# Designing a minibinder for an IclR family protein

The target was an IclR family transcriptional regulator domain-containing protein from Paraburkholderia sediminicola, possibly a single domain of it.

Target sequence: MELVVKEFGETASLHVRCGDRRVCVEVVDGTHSVRRVVPLGETLPIYAGESGRILLSGLIDQELQRQLDVAARNGIDCAALGRDVATAQHQGWIIGAGMRTPDVGSISIAIHGATRAVAALTVSGPLNRWTESAMKTALPRLLELIRPISVQFEKLAAE

The site spanned several strands, nearby loops and a helix. Its strands offered Val16, Cys18, Val23, Val25 and Val118 alongside charged Arg21 and Glu26. Leu40 lay in a loop, and the helix carried Gln152, Phe153, Leu156 and Ala157.

Starting binder: SNRARRLKLALFYSLATGNPAAFERSLESAKRFVDSPDDDDEDRELKEQIRIAIRIYEENFGR

Predicted structure:
Amino acid sequence: MELVVKEFGETASLHVRCGDRRVCVEVVDGTHSVRRVVPLGETLPIYAGESGRILLSGLIDQELQRQLDVAARNGIDCAALGRDVATAQHQGWIIGAGMRTPDVGSISIAIHGATRAVAALTVSGPLNRWTESAMKTALPRLLELIRPISVQFEKLAAE
Amino acid sequence: SNRARRLKLALFYSLATGNPAAFERSLESAKRFVDSPDDDDEDRELKEQIRIAIRIYEENFGR
Repeated sequence: MELVVKEFGETASLHVRCGDRRVCVEVVDGTHSVRRVVPLGETLPIYAGESGRILLSGLIDQELQRQLDVAARNGIDCAALGRDVATAQHQGWIIGAGMRTPDVGSISIAIHGATRAVAALTVSGPLNRWTESAMKTALPRLLELIRPISVQFEKLAAE
Repeated sequence: SNRARRLKLALFYSLATGNPAAFERSLESAKRFVDSPDDDDEDRELKEQIRIAIRIYEENFGR
């Protein structure tokens, strides 16, 4: 994650699922004075944000449906959430450009264990700098830079 | 240290996959590392990350 922040300057964070929640387990702060702050240990509902959509994309169908039902009971638009999760399942990443968090750009990338996403690596910053175009342009290089983390999770899955 | 980083990732993976048996295998080593004297800023950060994993485990799989 240090290399991601060194190259792009925006905050990188790693999120994992725990029950019905997502937890921030690692953060490298962006290098700019105006930057996205992601607290280490931050705990949110699993359906929150781009990171949540990536984590939901790793669930087996029965558990995914259970989490969608929980989100619906908490007032979440589950048609929109379900479409985002399907996108994350299909391509392994998702971009938020101010729709869920105004003025924040966020790209979240699935990190797989054996066959399913088990973590989300998210790069986020002010949308006026970390634009949708910037995130799309950065994506191929982000995928290269996170490969060592993905290899570590794949090794853990094989043990 | 590399061993401490591997321990951290093993705990995070066990949480993410809902595998309490895998978490328990690393738990004693994790507690010993967290309780050891700090050597540098990297070890302090690793210990905080591991404390978070232990807290989350106990809240969700605790006795």

This 63-residue binder met the target through helices 1 and 3. It was the first baseline, the best design so far, from which each candidate was made and against which it was judged. All structures and binding effects here were model predictions, and experiments might show something different.

## Arg5→Gln

Binder Arg5, in helix 1, had no stable contact with the target. Glutamine left predicted binding essentially unchanged, and the baseline stayed. Gln5 only grazed target Glu26, so in this arrangement losing the charge apparently cost little.

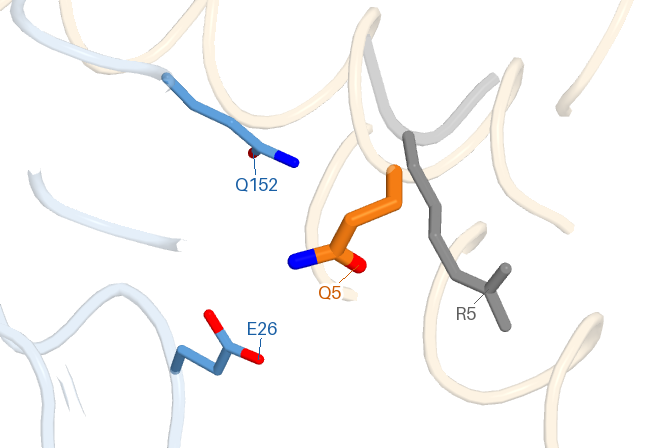
Arg5→Gln near target Glu26 and Gln152, with the old side chain gray, the new one orange and target residues blue. In every panel, a dashed line is a polar contact in that particular model; the text goes by what most predictions agree on, which may be fewer bonds.

## Glu48→Asp

In binder helix 3, Glu48 just brushed target Leu40. With aspartate, the design was about as likely to bind, by the model, and was not adopted. The shorter acid brushed the same leucine, suggesting a peripheral position.

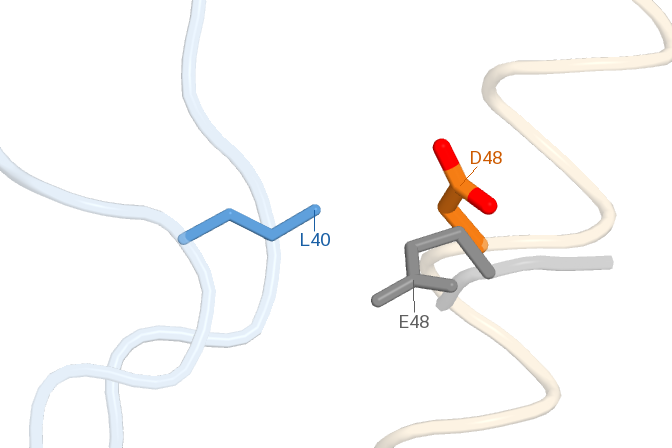
Glu48→Asp beside target Leu40.

## Gln49→Trp

Binder Gln49, also in helix 3, rested against target Leu40. Tryptophan was predicted to diminish binding and was discarded. The model could no longer place the binder reliably, perhaps because the broad, rigid indole did not fit beside the leucine.

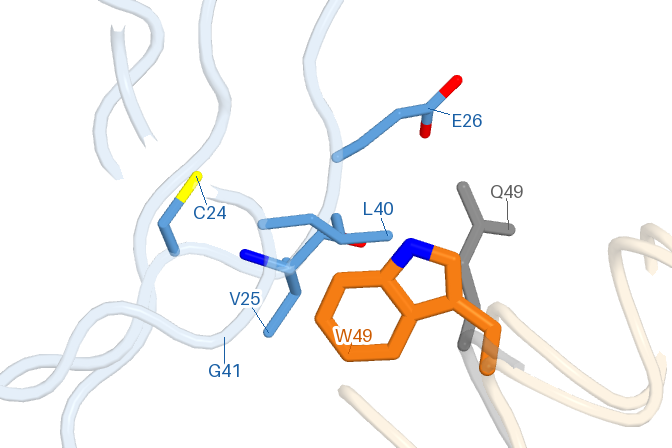
Gln49→Trp with target Cys24, Val25, Glu26, Leu40 and Gly41.

## Ala16→Glu + Ile52→Lys

Ala16 in binder helix 1 nestled against target Val16 and Val118, while Ile52 in helix 3 lay against target Leu40 and Gly41. Together the substitutions were expected to hurt, and neither was kept. No dependable complex emerged. Both put a charge at a nonpolar contact, where shedding water is costly, but their separate effects could not be told apart.

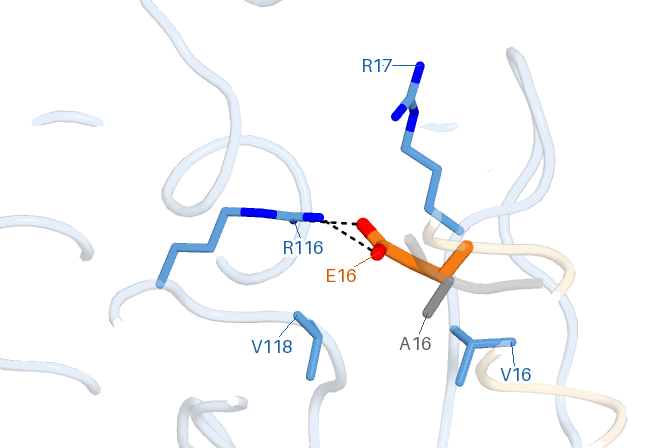
Ala16→Glu with target Val16, Arg17, Arg116 and Val118.

## Glu48→His + Glu59→Arg

Binder Glu48 skimmed target Leu40, and Glu59, further along helix 3, formed a salt bridge with target Arg21. The pair made no real difference to predicted binding, so the baseline stood. His48 settled against Leu40, while Arg59 found no lasting partner. Either both changes were minor, or better packing offset the lost bridge.

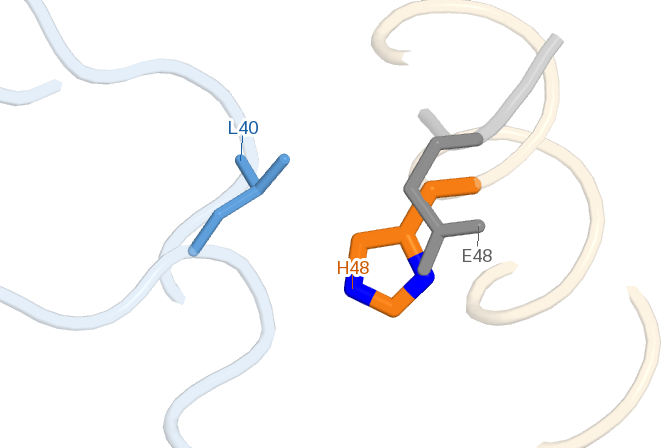
Glu48→His next to target Leu40.

## Ile56→Val

Binder Ile56 in helix 3 covered target Cys18 and Val23. Valine was expected neither to help nor to hurt, and isoleucine stayed. Val56 reached the same residues, so the extra carbon seemed dispensable here.

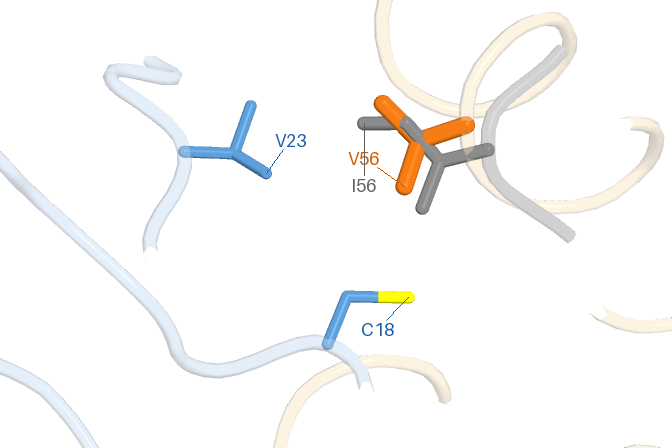
Ile56→Val with target Cys18 and Val23.

## Arg6→Glu + Asn60→Phe

Arg6 in binder helix 1 made a salt bridge with target Glu159. Asn60, late in helix 3, touched target Cys18 and hydrogen-bonded to Arg21. The combination was predicted to boost binding and became the baseline.

Glu6 had no persistent contact, while Phe60 lay against Cys18 and Arg21. Binder Phe12 gained target Leu14, although helix 3 lost some packing with target Leu40, Gly41 and Cys18. A nonpolar ring may have suited the cysteine and the arginine's hydrocarbon stem, but neither substitution could be credited alone.

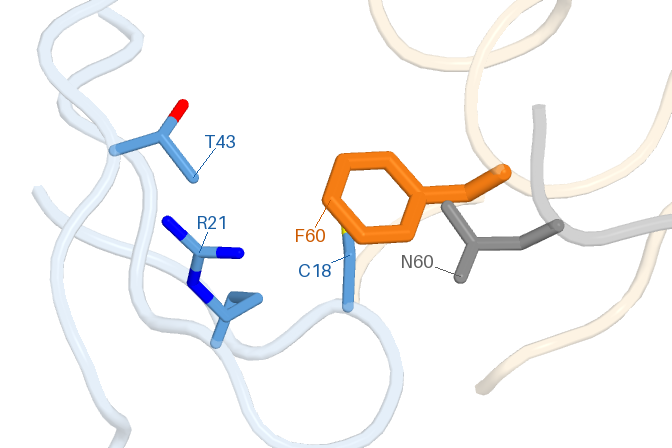
Asn60→Phe with target Cys18, Arg21 and Thr43.

## Ala16→Leu

The methyl group of binder Ala16 sat against target Val16 and Val118. Leucine made the design far less likely to bind, by the model, and alanine was retained. The binder's placement became uncertain. Since leucine is nonpolar, the likely problem was size, which would also fit the earlier candidate carrying glutamate here.

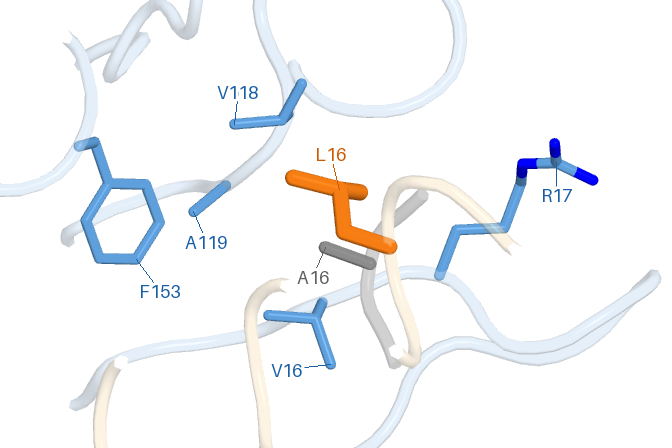
Ala16→Leu, with the variant laid onto the earlier design's pose, near target Val16, Arg17, Val118, Ala119 and Phe153.

## Phe60→Ile

Binder Phe60 leaned on target Cys18 and Arg21. Isoleucine was predicted to boost binding greatly, giving a new baseline.

Ile60 itself only skimmed target Cys18 and Gly19, but the binder repositioned. Its Arg5 now formed a salt bridge with target Glu26 and a hydrogen bond with Gln152, and its Lys8 hydrogen-bonded to the backbone of target Val25. Binder Leu9 eased off target Gln152 and Phe153, and Phe12 left target Leu14. The benefit probably came from this reseating, which a less bulky residue may have allowed.

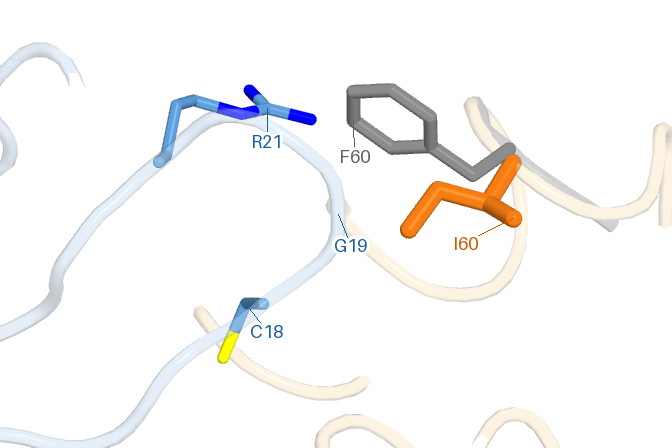
Phe60→Ile, with the old binder laid onto the new pose, near target Cys18, Gly19 and Arg21.

## Leu9→Asn

Leu9 in binder helix 1 lightly touched target Leu14, Val25, Glu26, Gln152, Phe153 and Leu156. Asparagine was expected to hurt badly and was rejected. Asn9 hydrogen-bonded to Gln152, but the hydrogen bonds from binder Arg5 and Lys8 disappeared, as did Phe12's contact with target Cys18. Even a loosely fitting leucine probably suited this largely greasy hollow better than an amide.

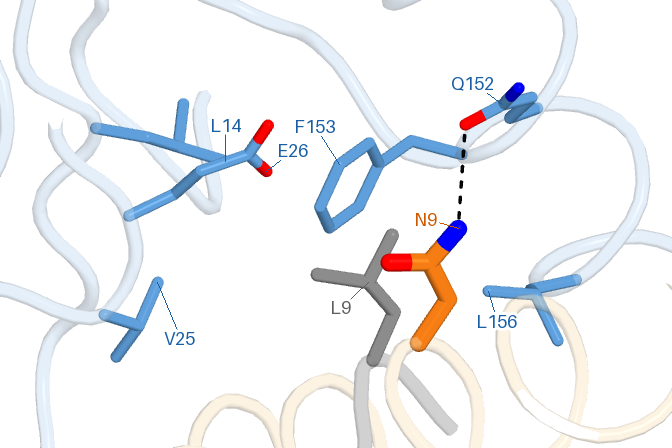
Leu9→Asn among target Leu14, Val25, Glu26, Gln152, Phe153 and Leu156.

## Tyr13→Phe

Binder Tyr13 in helix 1 fitted against target Gly113, Val118, Phe153, Leu156 and Ala157. Removing its hydroxyl was predicted to diminish binding sharply, so tyrosine stayed. Phe13 kept these neighbors except Gly113. Elsewhere, binder Ala16 lost target Val118 and binder Glu45 lost target Leu40, while Lys8 and Leu9 gained some packing. The hydroxyl may have helped seat the ring toward the Gly113 loop, though no hydrogen bond was identified to explain so large an effect.

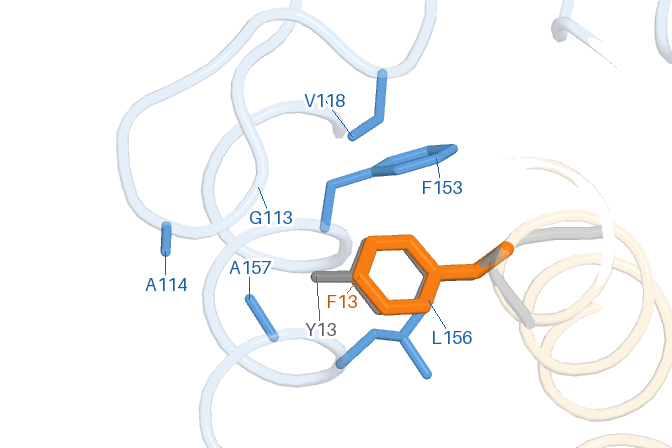
Tyr13→Phe with target Gly113, Ala114, Val118, Phe153, Leu156 and Ala157.

## Phe12→Ile

Phe12 in binder helix 1 spread across target Val16, Cys18, Val23 and Val25. By the model, the isoleucine candidate was about equally likely to bind, and the baseline remained. The binder moved, placing Ile12 against target Leu14 and Val25. Binder Leu9, Ala10 and Ala16 gained packing as the Arg5 and Lys8 hydrogen bonds were lost, suggesting an even trade.

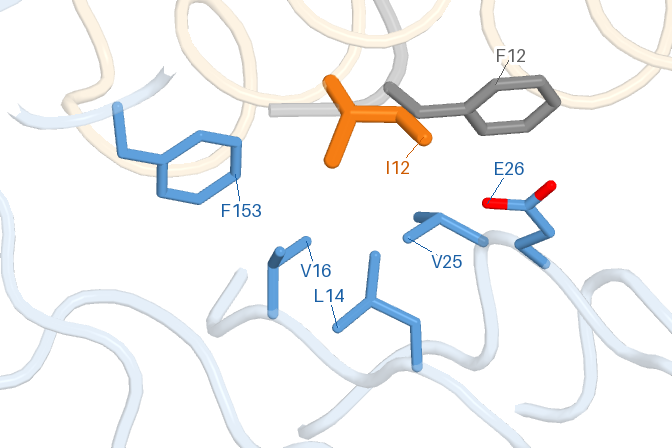
Phe12→Ile, with the old binder laid onto the new pose, near target Leu14, Val16, Val25, Glu26 and Phe153.

## Glu45→Ser

Binder Glu45 in helix 3 lay along target Leu40. Serine was expected to hurt and was not carried forward. It hardly reached the leucine, and binder Ala16 lost contact with target Val118. Glutamate's methylene groups probably supplied packing that the short serine could not.

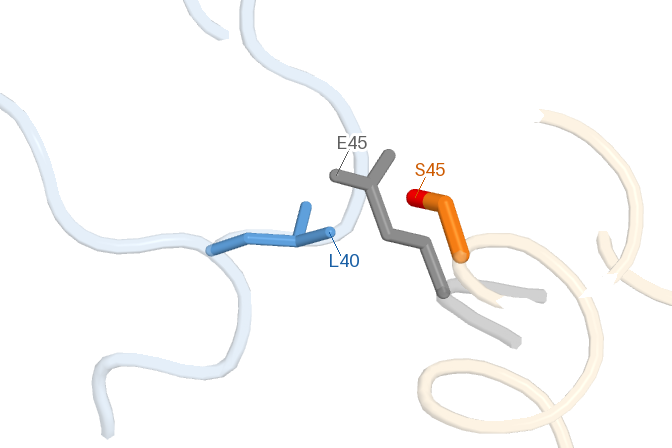
Glu45→Ser beside target Leu40.

## Ile52→Val

In this baseline, binder Ile52 made only glancing contact with target Val23 and Gly41. Valine left the design much less likely to bind, by the model, and was dropped. No trustworthy binding position was found. Such faint contacts did not explain the loss, though isoleucine may have filled space that supported the binder's fold or fit.

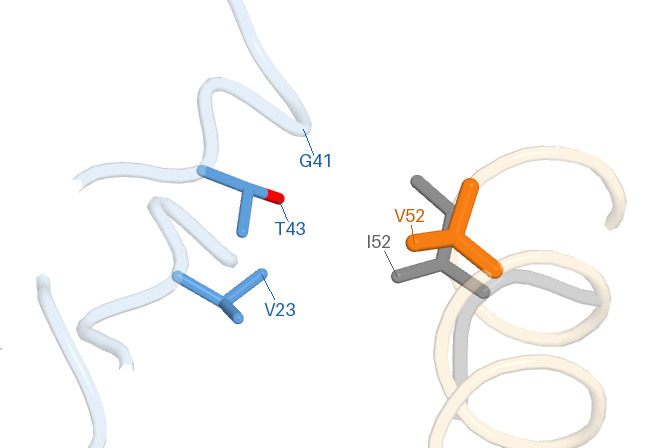
Ile52→Val, with the variant laid onto the earlier design's pose, near target Val23, Gly41 and Thr43.

## Ala53→Asn

Ala53 in binder helix 3 did not consistently touch the target. Asparagine was predicted to diminish binding severely, and the baseline held. Asn53 hydrogen-bonded to the backbone of target Val25, but the binder moved and Lys8 lost its own bond to that backbone. Binder Arg5 also lost target Gln152, and Phe12 lost target Val16. Despite new packing by binder Leu9 and Ala10, the larger polar residue seemed to force a poorer fit.

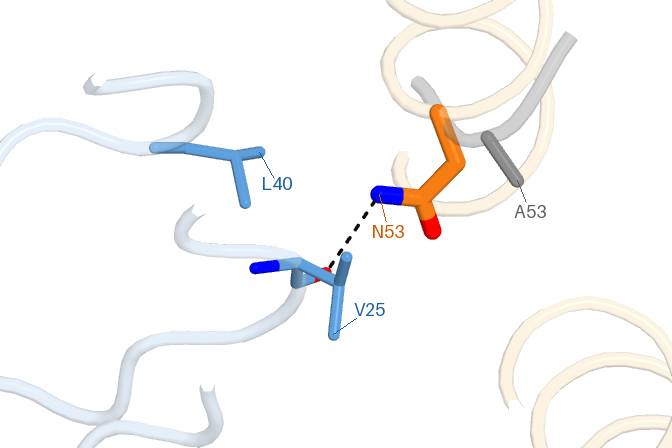
Ala53→Asn, with the old binder laid onto the new pose, near target Val25 and Leu40.

## Asn2→Arg

Binder Asn2, at the start of helix 1, had no regular partner on the target. Arginine was expected to hurt greatly and was set aside. The model could not settle on a bound arrangement. Contacts offered no explanation, although asparagine often stabilizes the beginning of a helix.

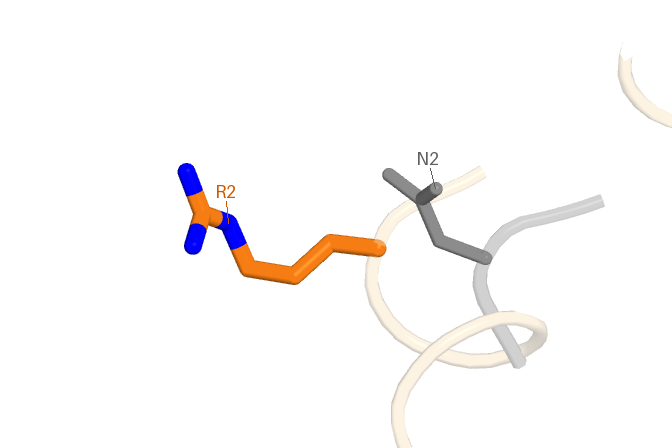
Asn2→Arg, with no target residue close enough to be drawn.

## Gln49→Ile

Binder Gln49 lay against target Leu40 in this baseline. Isoleucine was predicted to boost binding and was adopted. Ile49 kept Leu40 and also reached target Val25. Binder Lys8 gained packing against target Glu26, and binder Ala16 formed a backbone-to-backbone hydrogen bond with target Arg17. A compact, branched hydrocarbon probably bridged the valine and leucine where tryptophan had been too bulky.

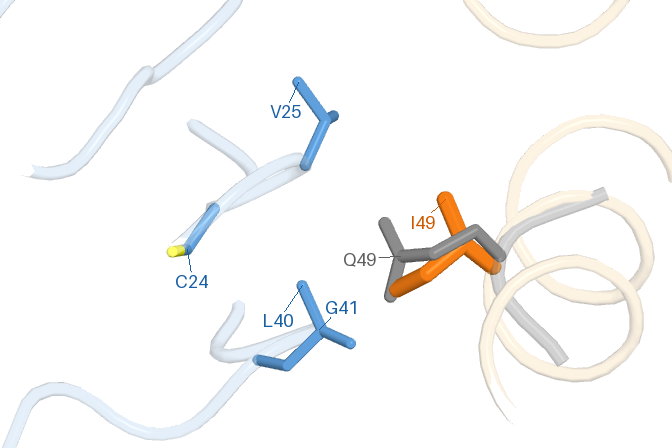
Gln49→Ile with target Cys24, Val25, Leu40 and Gly41.

## The resulting design

The best design carried Arg6→Glu + Gln49→Ile + Asn60→Ile. By the model, it was far more likely to bind than the starting binder, and its interface was predicted with confidence.

Final binder: SNRARELKLALFYSLATGNPAAFERSLESAKRFVDSPDDDDEDRELKEIIRIAIRIYEEIFGR

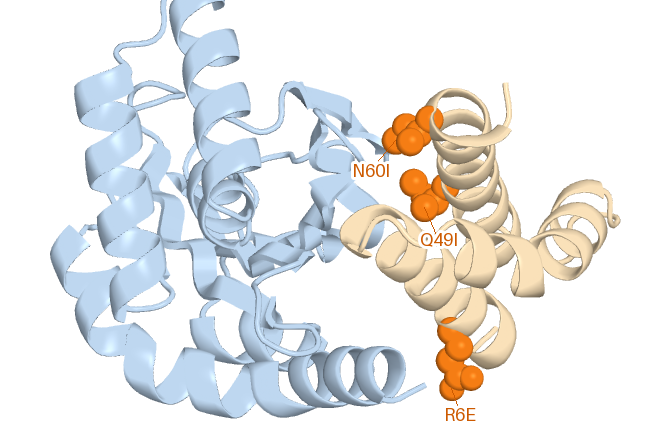
The final complex, with the target pale blue, the binder pale orange and side chains that differ from the start as orange spheres.

## What this target wants from a binder

On binder helix 1, the predictions favored tyrosine at 13, hydroxyl included, against target Gly113, Val118, Phe153, Leu156 and Ala157. They favored small alanine at 16, nonpolar leucine at 9, and a hydrophobic residue at 12 over the target's strands, either phenylalanine or isoleucine. Binder Arg5 and Lys8 paired with target Glu26, although Arg5 had been replaceable before the binder reseated.

On helix 3, they favored isoleucine at 49 between target Val25 and Leu40, isoleucine at 52 by target Gly41, and glutamate's reach at 45 toward Leu40. Position 56 accepted isoleucine or valine against target Cys18, and 48 was tolerant. Binder Glu59 bridged to target Arg21 but was not shown to be essential. Isoleucine was preferred to phenylalanine at 60, apparently for the overall seating it allowed.

The predictions argued against bulk at binder position 16, tryptophan at 49, shorter side chains at 45 and 52, and arginine at 2. They also disfavored asparagine at 9 and 53, where a new hydrogen bond came at the expense of existing contacts.